A phenylalanine stood out on the helical face of the target, a bacterial cytosolic protein, amid aliphatic side chains bordered by glutamates and a tyrosine. The starting design was a 69-residue helical minibinder.

Target: MMTTNGGGLSSSQQKVLESLTALTIAQSFSQLIDDEINQIKKMYNEKKKKFGKNWEDAQKAGKAVGEDLSVNGVLNALDEGQVNESSMVREPEQMISAKERQLSTIGSSVSNYIMRVRLSINEIVDKDQVLASQIGGLL

Starting binder: DEEEEEAEEAFEEAMEEMEEADDEEAMAEVFLRFAKSLLRNPNLSADTIIYDILSFMPSVASLAISSSQ

Modelled complex:
């Protein structure tokens, strides 16, 4: 006599269990994304710290070349060449800030996707007593 | 356009490397290399990066499930 106890799971129940395994891997990948984003932000923040000094150095170099010019004369000459506080400091800082916002959006979007998938799976499991008994302590 | 072609080639290369990965640690290394290439590319939009990362994640998960059988 053959008893069929094919794990007691339907095809759709088996897909749920497989999805939980996949979710564990995806969550690890989400953490790798967050760690990389944080490293990139640190690099950008270090670059931002240098822009003020780079502008000061450009002014000193201009004064060394234009020794007979006043401070304002040197600044005007630099500005004619598009070398000024805006191009050396403000615009680069704004570009970095925009990139940092982009990175934050990417991190949030990936994390929210994984959370939505997890919640969907949990809802299915909460309504299926067989699945709940199979996986109750694994989360 | 050229940056989008480069990203598509990087995605396909990463998928090929992922198929050869033997364990989760190797899979994570491939994924991180792919993600770094996107995150550090100054010419890609946030939407493109998000789409590529999320598309890669379901593919990776599907491969992991298949290989665990």
């Amino acid at each position: 006599m053959m008893t069929t106890n094919g794990g007691g799971l339907s095809s759709s129940q088996q897909k749920v269990l497989e999805s939980l395994t996949a979710l564990t891997i995806a969550q690890s990948f989400s953490q790798l994304i967050d760690d990389e984003i944080n490293q990139i932000k640190k690099m950008y923040n270090e670059k931002k710290k240098k822009f003020g000094k780079n502008w000061e150095d450009a002014q000193k170099a201009g004064k060394a070349v234009g020794e007979d010019l006043s401070v304002n004369g040197v600044l005007n000459a630099l500005d004619e060449g598009q070398v000024n506080e805006s191009s050396m400091v403000r615009e680069p800082e704004q570009m970095i800030s925009a990139k940092e916002r982009q990175l934050s959006t990417i991190g949030s979007s990936v994390s929210n996707y994984i959370m939505r998938v997890r919640l969907s799976i949990n809802e299915i499991v909460d309504k299926d007593q067989v699945l709940a008994s199979q996986i109750g302590g694994l989360l | 356009d050229e940056e989008e072609e480069e990203a598509e080639e990087a995605f396909e290369e990463a998928m090929e490397e992922m198929e050869e990965a033997d364990d989760e640690e190797a899979m994570a290394e491939v994924f991180l290399r792919f993600a770094k290439s996107l995150l550090r590319n100054p010419n890609l939009s946030a939407d493109t990066i998000i789409y590529d990362i999320l598309s890669f994640m379901p593919s990776v998960a599907s491969l992991a499930i298949s290989s665990s059988q």

All structures and effects described here came from computational prediction, and none was measured.

## Design 1: L39D

The binder with L39D was predicted to fall far short of the starting design. Leu39, on binder helix 2, had nestled among target Glu36, Ile37, Leu103 and Ile106. With aspartate, no reliable pose emerged, probably because a short, charged side chain suited that greasy hollow poorly.

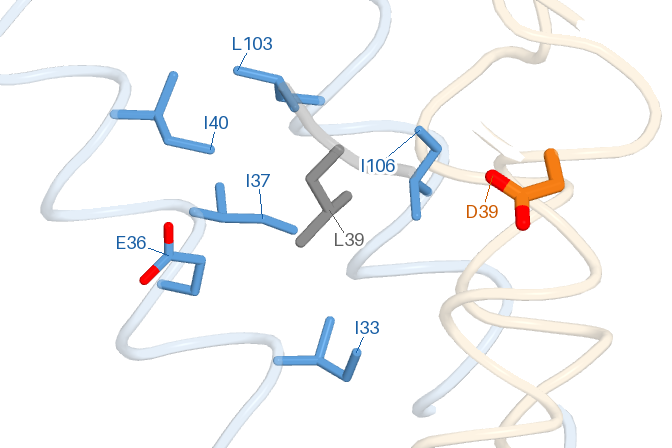
L39D overlaid on the earlier pose near target Glu36, Ile37, Leu103 and Ile106, with the old side chain gray, the new one orange and target residues blue. Only one of the repeated predictions is pictured each time, with dashes for its possible hydrogen bonds; the text goes by what most predictions agree on, which may be fewer bonds.

## Design 2: R40K, I49Y

For the R40K and I49Y variant, expected binding was much weaker than the starting design's. Binder Arg40 had formed a salt bridge with target Glu36, and binder Ile49 had rested on target Ile106. The variant's placement was uncertain; tyrosine may have crowded the interface, but neither mutation was tested alone.

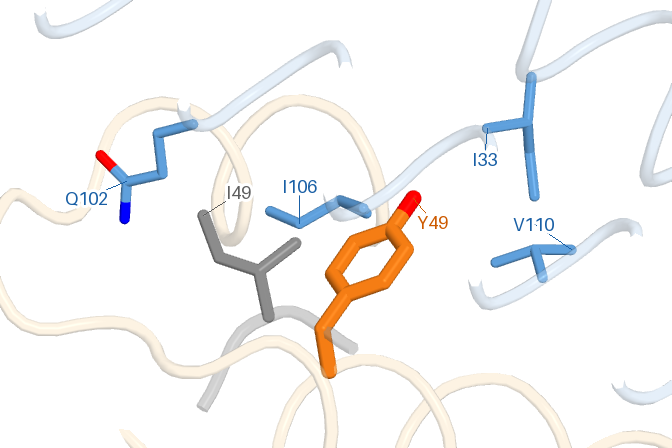
I49Y with target Ile33, Gln102, Ile106 and Val110.

## Design 3: F11L

Against the starting design, F11L was predicted to make a better binder. Neither side chain at this helix 1 position kept contact with the target, and binder Met57 lost its packing against target Val110, so the contacts did not explain the gain. This became the working design.

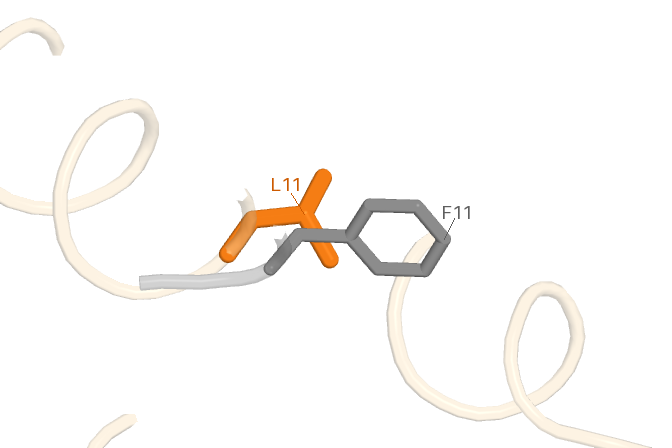
F11L, with no target residue near enough to draw.

## Design 4: M27I

Modelled binding strength with M27I was lower than for the working design. Both side chains only grazed target Phe29 from helix 2, and binder Leu39 gained a backbone hydrogen bond to target Lys99. Neither observation explained the loss, though isoleucine's weaker helix preference might have contributed.

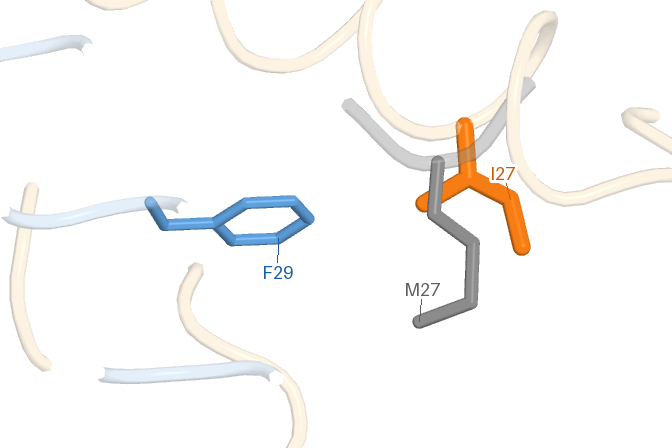
M27I beside target Phe29.

## Design 5: F31Y, K36R, I50T, V60A

Introduced together, F31Y, K36R, I50T and V60A improved the predicted affinity. On binder helix 2, Tyr31 kept the aromatic packing against target Phe29 and Ile33, while Arg36 added a salt bridge to target Glu36, which lysine had only leaned on. On helix 3, Thr50 retained target Ser109 but gave up Ile106, and Ala60 lost valine's contact with target Ala22.

Elsewhere, binder Pro58 met target Phe29, and binder Leu39 gained a backbone hydrogen bond to target Lys99. The salt bridge plausibly helped, but its share was not isolated. All four mutations were carried forward.

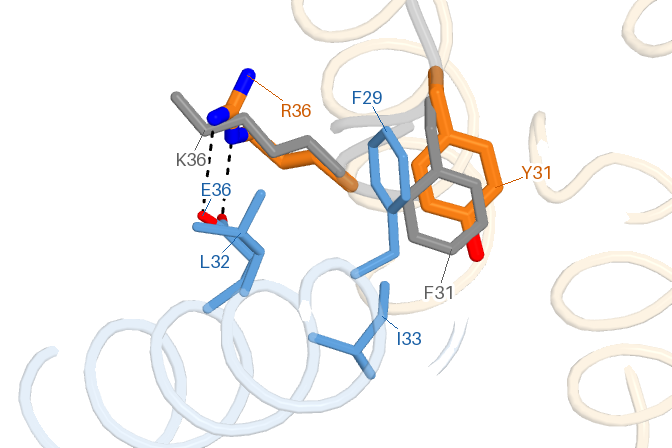
F31Y and K36R with target Phe29, Leu32, Ile33 and Glu36.

## Design 6: I53L, P58E

I called I53L with P58E a big winner for predicted binding. On helix 3, Leu53 lay against target Ile33 as isoleucine had. Glu58 traded proline's contact with target Phe29 for packing and a hydrogen bond with target Tyr113.

The pose shifted, bringing binder Met18 and Ala60 onto target Phe29 and binder Ala61 onto target Ala22, while binder Leu39 and Thr50 drew away from target Ile40 and Ser109, respectively. Removing proline may also have relaxed the helix, though the two effects could not be separated. Both mutations joined the working design.

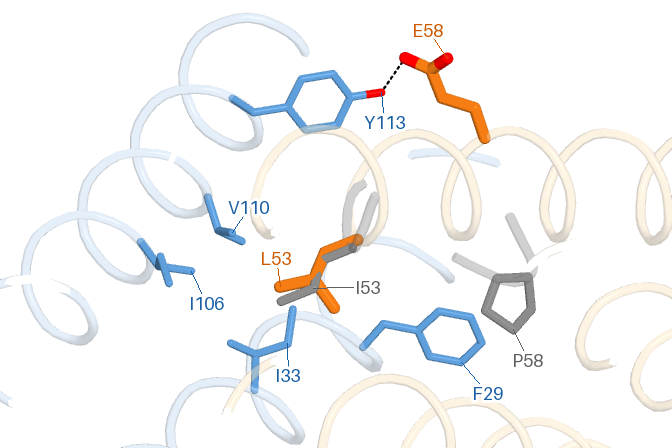
I53L and P58E with target Phe29, Ile33 and Tyr113.

## Design 7: L39R, L44M, T50I, A61D

The binder with L39R, L44M, T50I and A61D badly underperformed the working design in the prediction, finding no dependable pose. Charges replaced binder Leu39 in its hollow and binder Ala61 against target Ala22, and either could have been costly to bury. The other changes, at a loop residue backbone-bonded to target Gln102 and a threonine hardly touching the target, could not be cleared of blame.

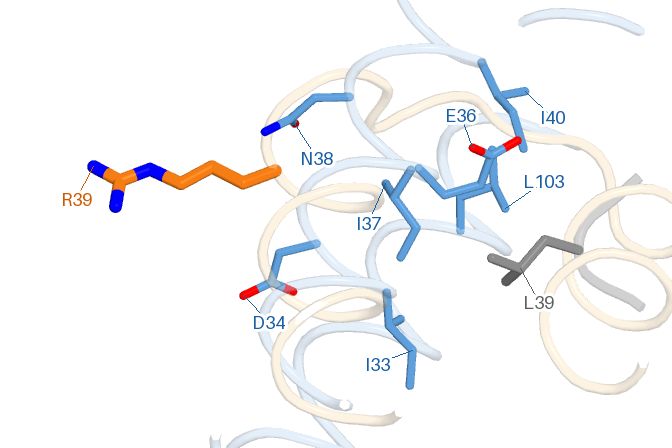
L39R overlaid on the earlier pose near target Glu36, Ile37 and Leu103.

## Design 8: R40Y

With R40Y, binding was expected to be weaker than the working design's. Tyrosine still packed against target Ile40, but offered target Glu36 a hydrogen bond in place of arginine's salt bridge. That suggested the positive charge mattered here.

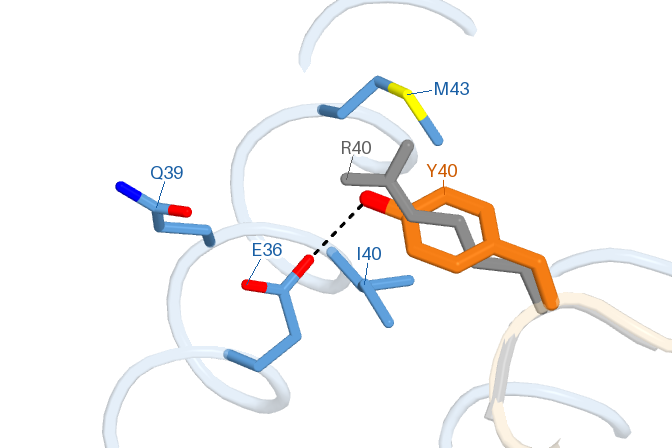
R40Y with target Glu36, Gln39, Ile40 and Met43.

## Design 9: L53Y, A64V

L53Y and A64V were predicted to leave a far poorer binder than the working design, with no trustworthy placement. Binder Leu53 had sat against target Ile33, whereas binder Ala64 had only brushed target Thr21 and Ile25. An oversized tyrosine seemed the likelier cause, though it was not tested alone.

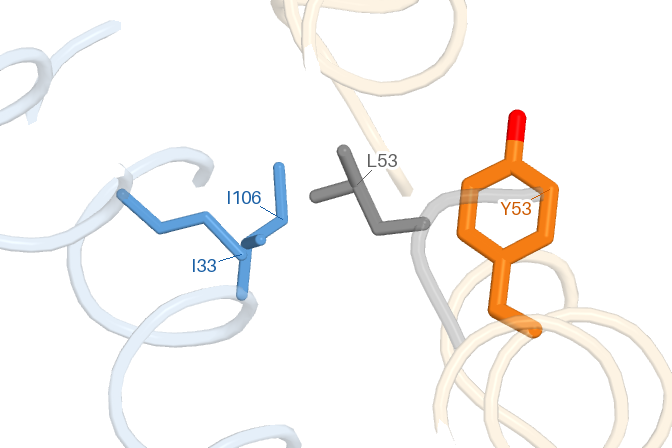
L53Y overlaid on the earlier pose near target Ile33 and Ile106.

## Design 10: M18V, L32A, L39E, I65M

Computed binding strength with M18V, L32A, L39E and I65M was far below the working design's, and the pose was unresolved. Binder Met18 had touched target Phe29, binder Leu32 the target's own Leu32, and binder Ile65 target Glu18 and Thr21. The acid at binder position 39 recalled L39D, though lost packing elsewhere could have added to the damage.

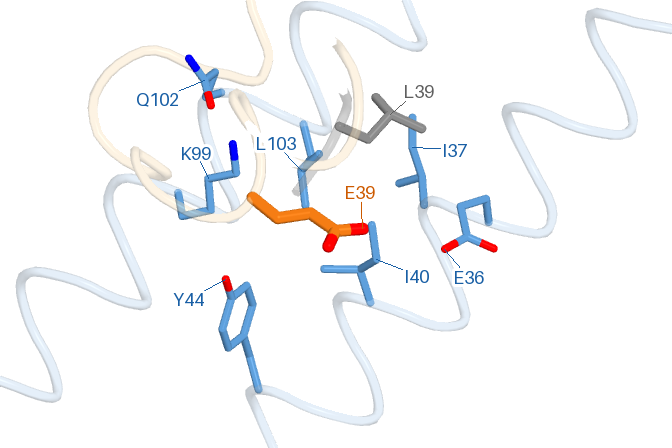
L39E overlaid on the earlier pose near target Glu36, Ile37, Lys99 and Leu103.

## Design 11: S45P, M57Q

Together, S45P and M57Q compromised the predicted affinity. Loop position 45 skimmed target Gln102 before and after. Binder Met57 had covered target Ala26 and Phe29, but glutamine kept only Phe29. Binder Met18 also left that ring, and the hydrogen bonds from binder Leu39 and Glu58 disappeared. A polar amide may have fitted this nonpolar patch badly, or proline may have altered the loop.

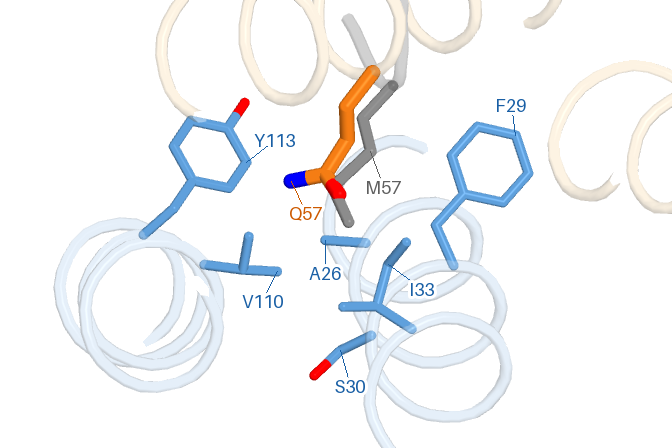
M57Q with target Ala26, Phe29, Ser30 and Tyr113.

## Design 12: A35V, R40Y

I rated A35V with R40Y a loser for predicted binding. Binder Val35 reached target Ile33 and Glu36, where alanine had scarcely met Ile33, but Tyr40 again gave up the salt bridge. Binder Leu39 exchanged target Ile37 for Ile40, and binder Asn41 lost its backbone hydrogen bond to target Lys99. The extra packing evidently did not rescue R40Y.

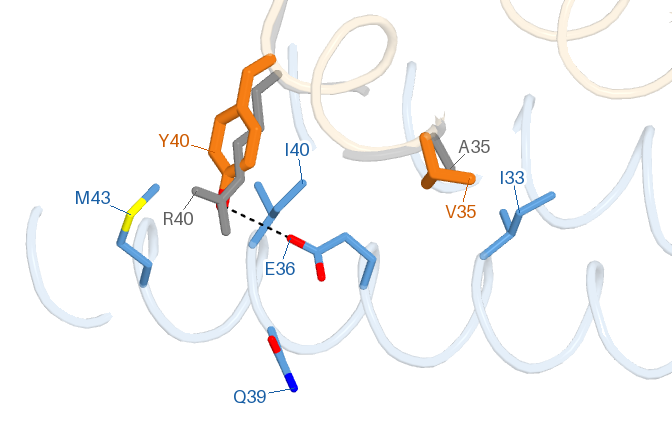
R40Y and A35V with target Ile33, Glu36 and Ile40.

## Design 13: L39Q

The binder with L39Q was predicted to trail the working design by a wide margin, without a settled pose. Since glutamine is neutral, charge alone seemed insufficient to explain the earlier losses here. The hollow lined by target Ile37, Leu103 and Ile106 apparently needed a hydrophobic occupant.

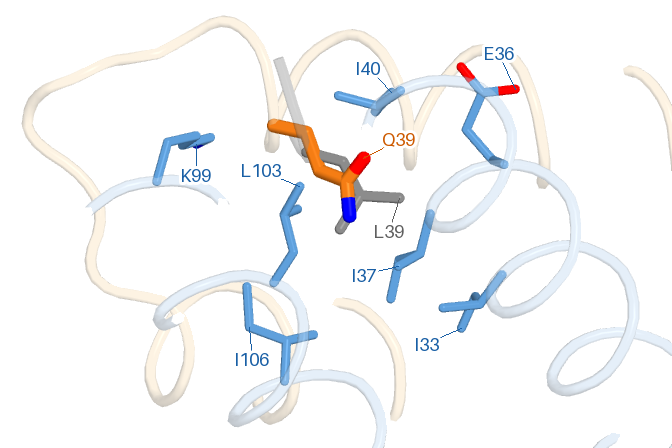
L39Q overlaid on the earlier pose near target Ile37, Leu103 and Ile106.

## Design 14: Y31F, A35G, L39I, L53E

For Y31F, A35G, L39I and L53E combined, expected binding was much weaker than the working design's, and no convincing complex formed. Phenylalanine had already served at binder position 31. Among the other changes, glycine could have loosened helix 2, isoleucine could have misfitted leucine's hollow, and glutamate put a charge where leucine had met target Ile33.

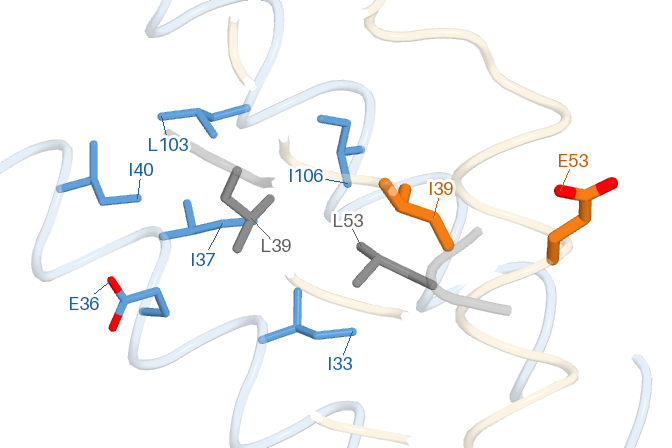
L39I and L53E overlaid on the earlier pose near target Ile33, Ile37 and Ile106.

## Design 15: A28G, L32M, L39A, I49V

Against the working design, A28G, L32M, L39A and I49V were predicted to make a much poorer binder, whose placement was unreliable. Shortening binder Leu39 and Ile49 probably stripped packing from target Ile106, which both had touched. The two changes near target Leu32 might also have contributed.

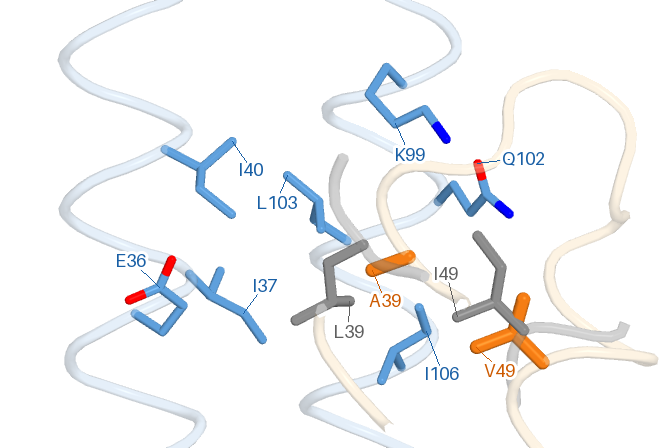
L39A and I49V with target Ile37, Leu103 and Ile106.

## Design 16: L53I, I65M

Modelled binding with L53I and I65M was far weaker than for the working design. Binder Ile53 still met target Ile33, and binder Met65 added target Ala22 and Ile25 to Glu18 and Thr21. Other contacts also appeared, although binder Met18 left target Phe29. The contacts did not readily explain so large a drop. A preference for leucine at position 53 would fit design 6 too, but neither design isolated it.

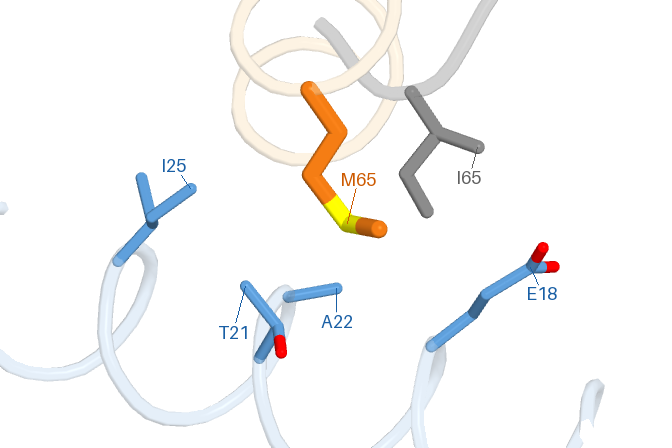
I65M near target Glu18, Thr21, Ala22 and Ile25, with the old binder overlaid on the new pose.

## Design 17: N41W

Introduced into the binder, N41W left the predicted affinity about the same. This loop position kept its hydrogen bond to target Lys99, presumably because a backbone interaction depended little on the side chain. The mutation was not kept.

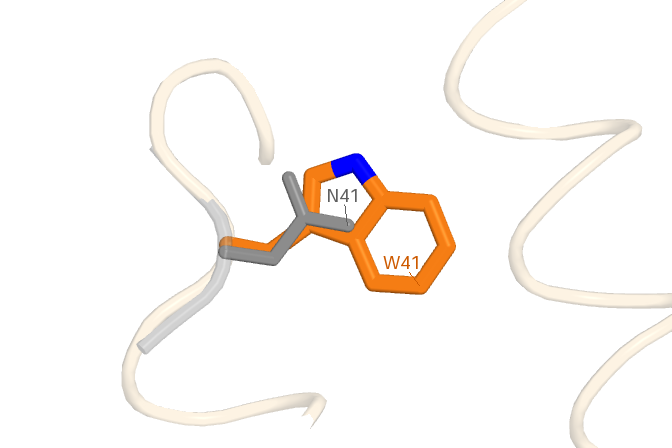
N41W, with no target residue near enough to draw.

## What the target favored

Design 6 was the best overall, predicted to bind far better than the start. It carried F11L, F31Y, K36R, I50T, I53L, P58E and V60A.

Final binder: DEEEEEAEEALEEAMEEMEEADDEEAMAEVYLRFARSLLRNPNLSADTITYDLLSFMESAASLAISSSQ

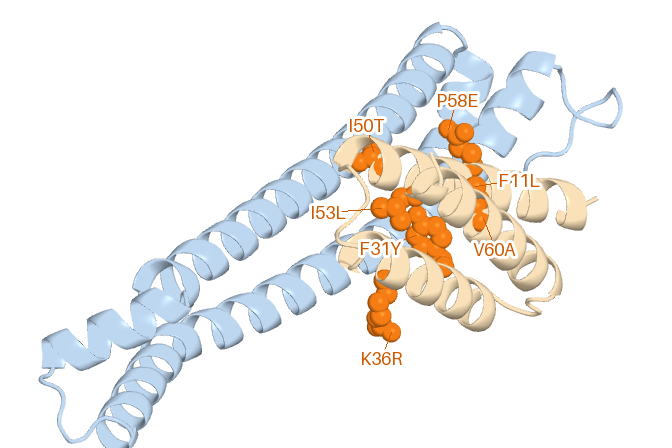
The final complex, with the target pale blue, the binder pale orange and side chains changed from the start as orange spheres.

The predictions most clearly favored leucine at binder position 39, against target Ile37, Leu103 and Ile106. The preferred interface also surrounded target Phe29 with an aromatic at binder position 31 and methionines at 18 and 57. Aliphatic binder residues Ile49, Leu53 and Leu54 covered target Ile106, Ile33 and Val110, respectively.

At the edges, the predictions favored binder Arg36 and Arg40 paired with target Glu36, and binder Glu58 bonded to target Tyr113, although only Arg40 was probed alone. They disfavored polar or charged residues at binder position 39 and tyrosine at 40. Less certainly, since these came in combinations, they disfavored tyrosine at 49 or 53, polar replacements at 53 or 57, and smaller side chains in the hydrophobic center.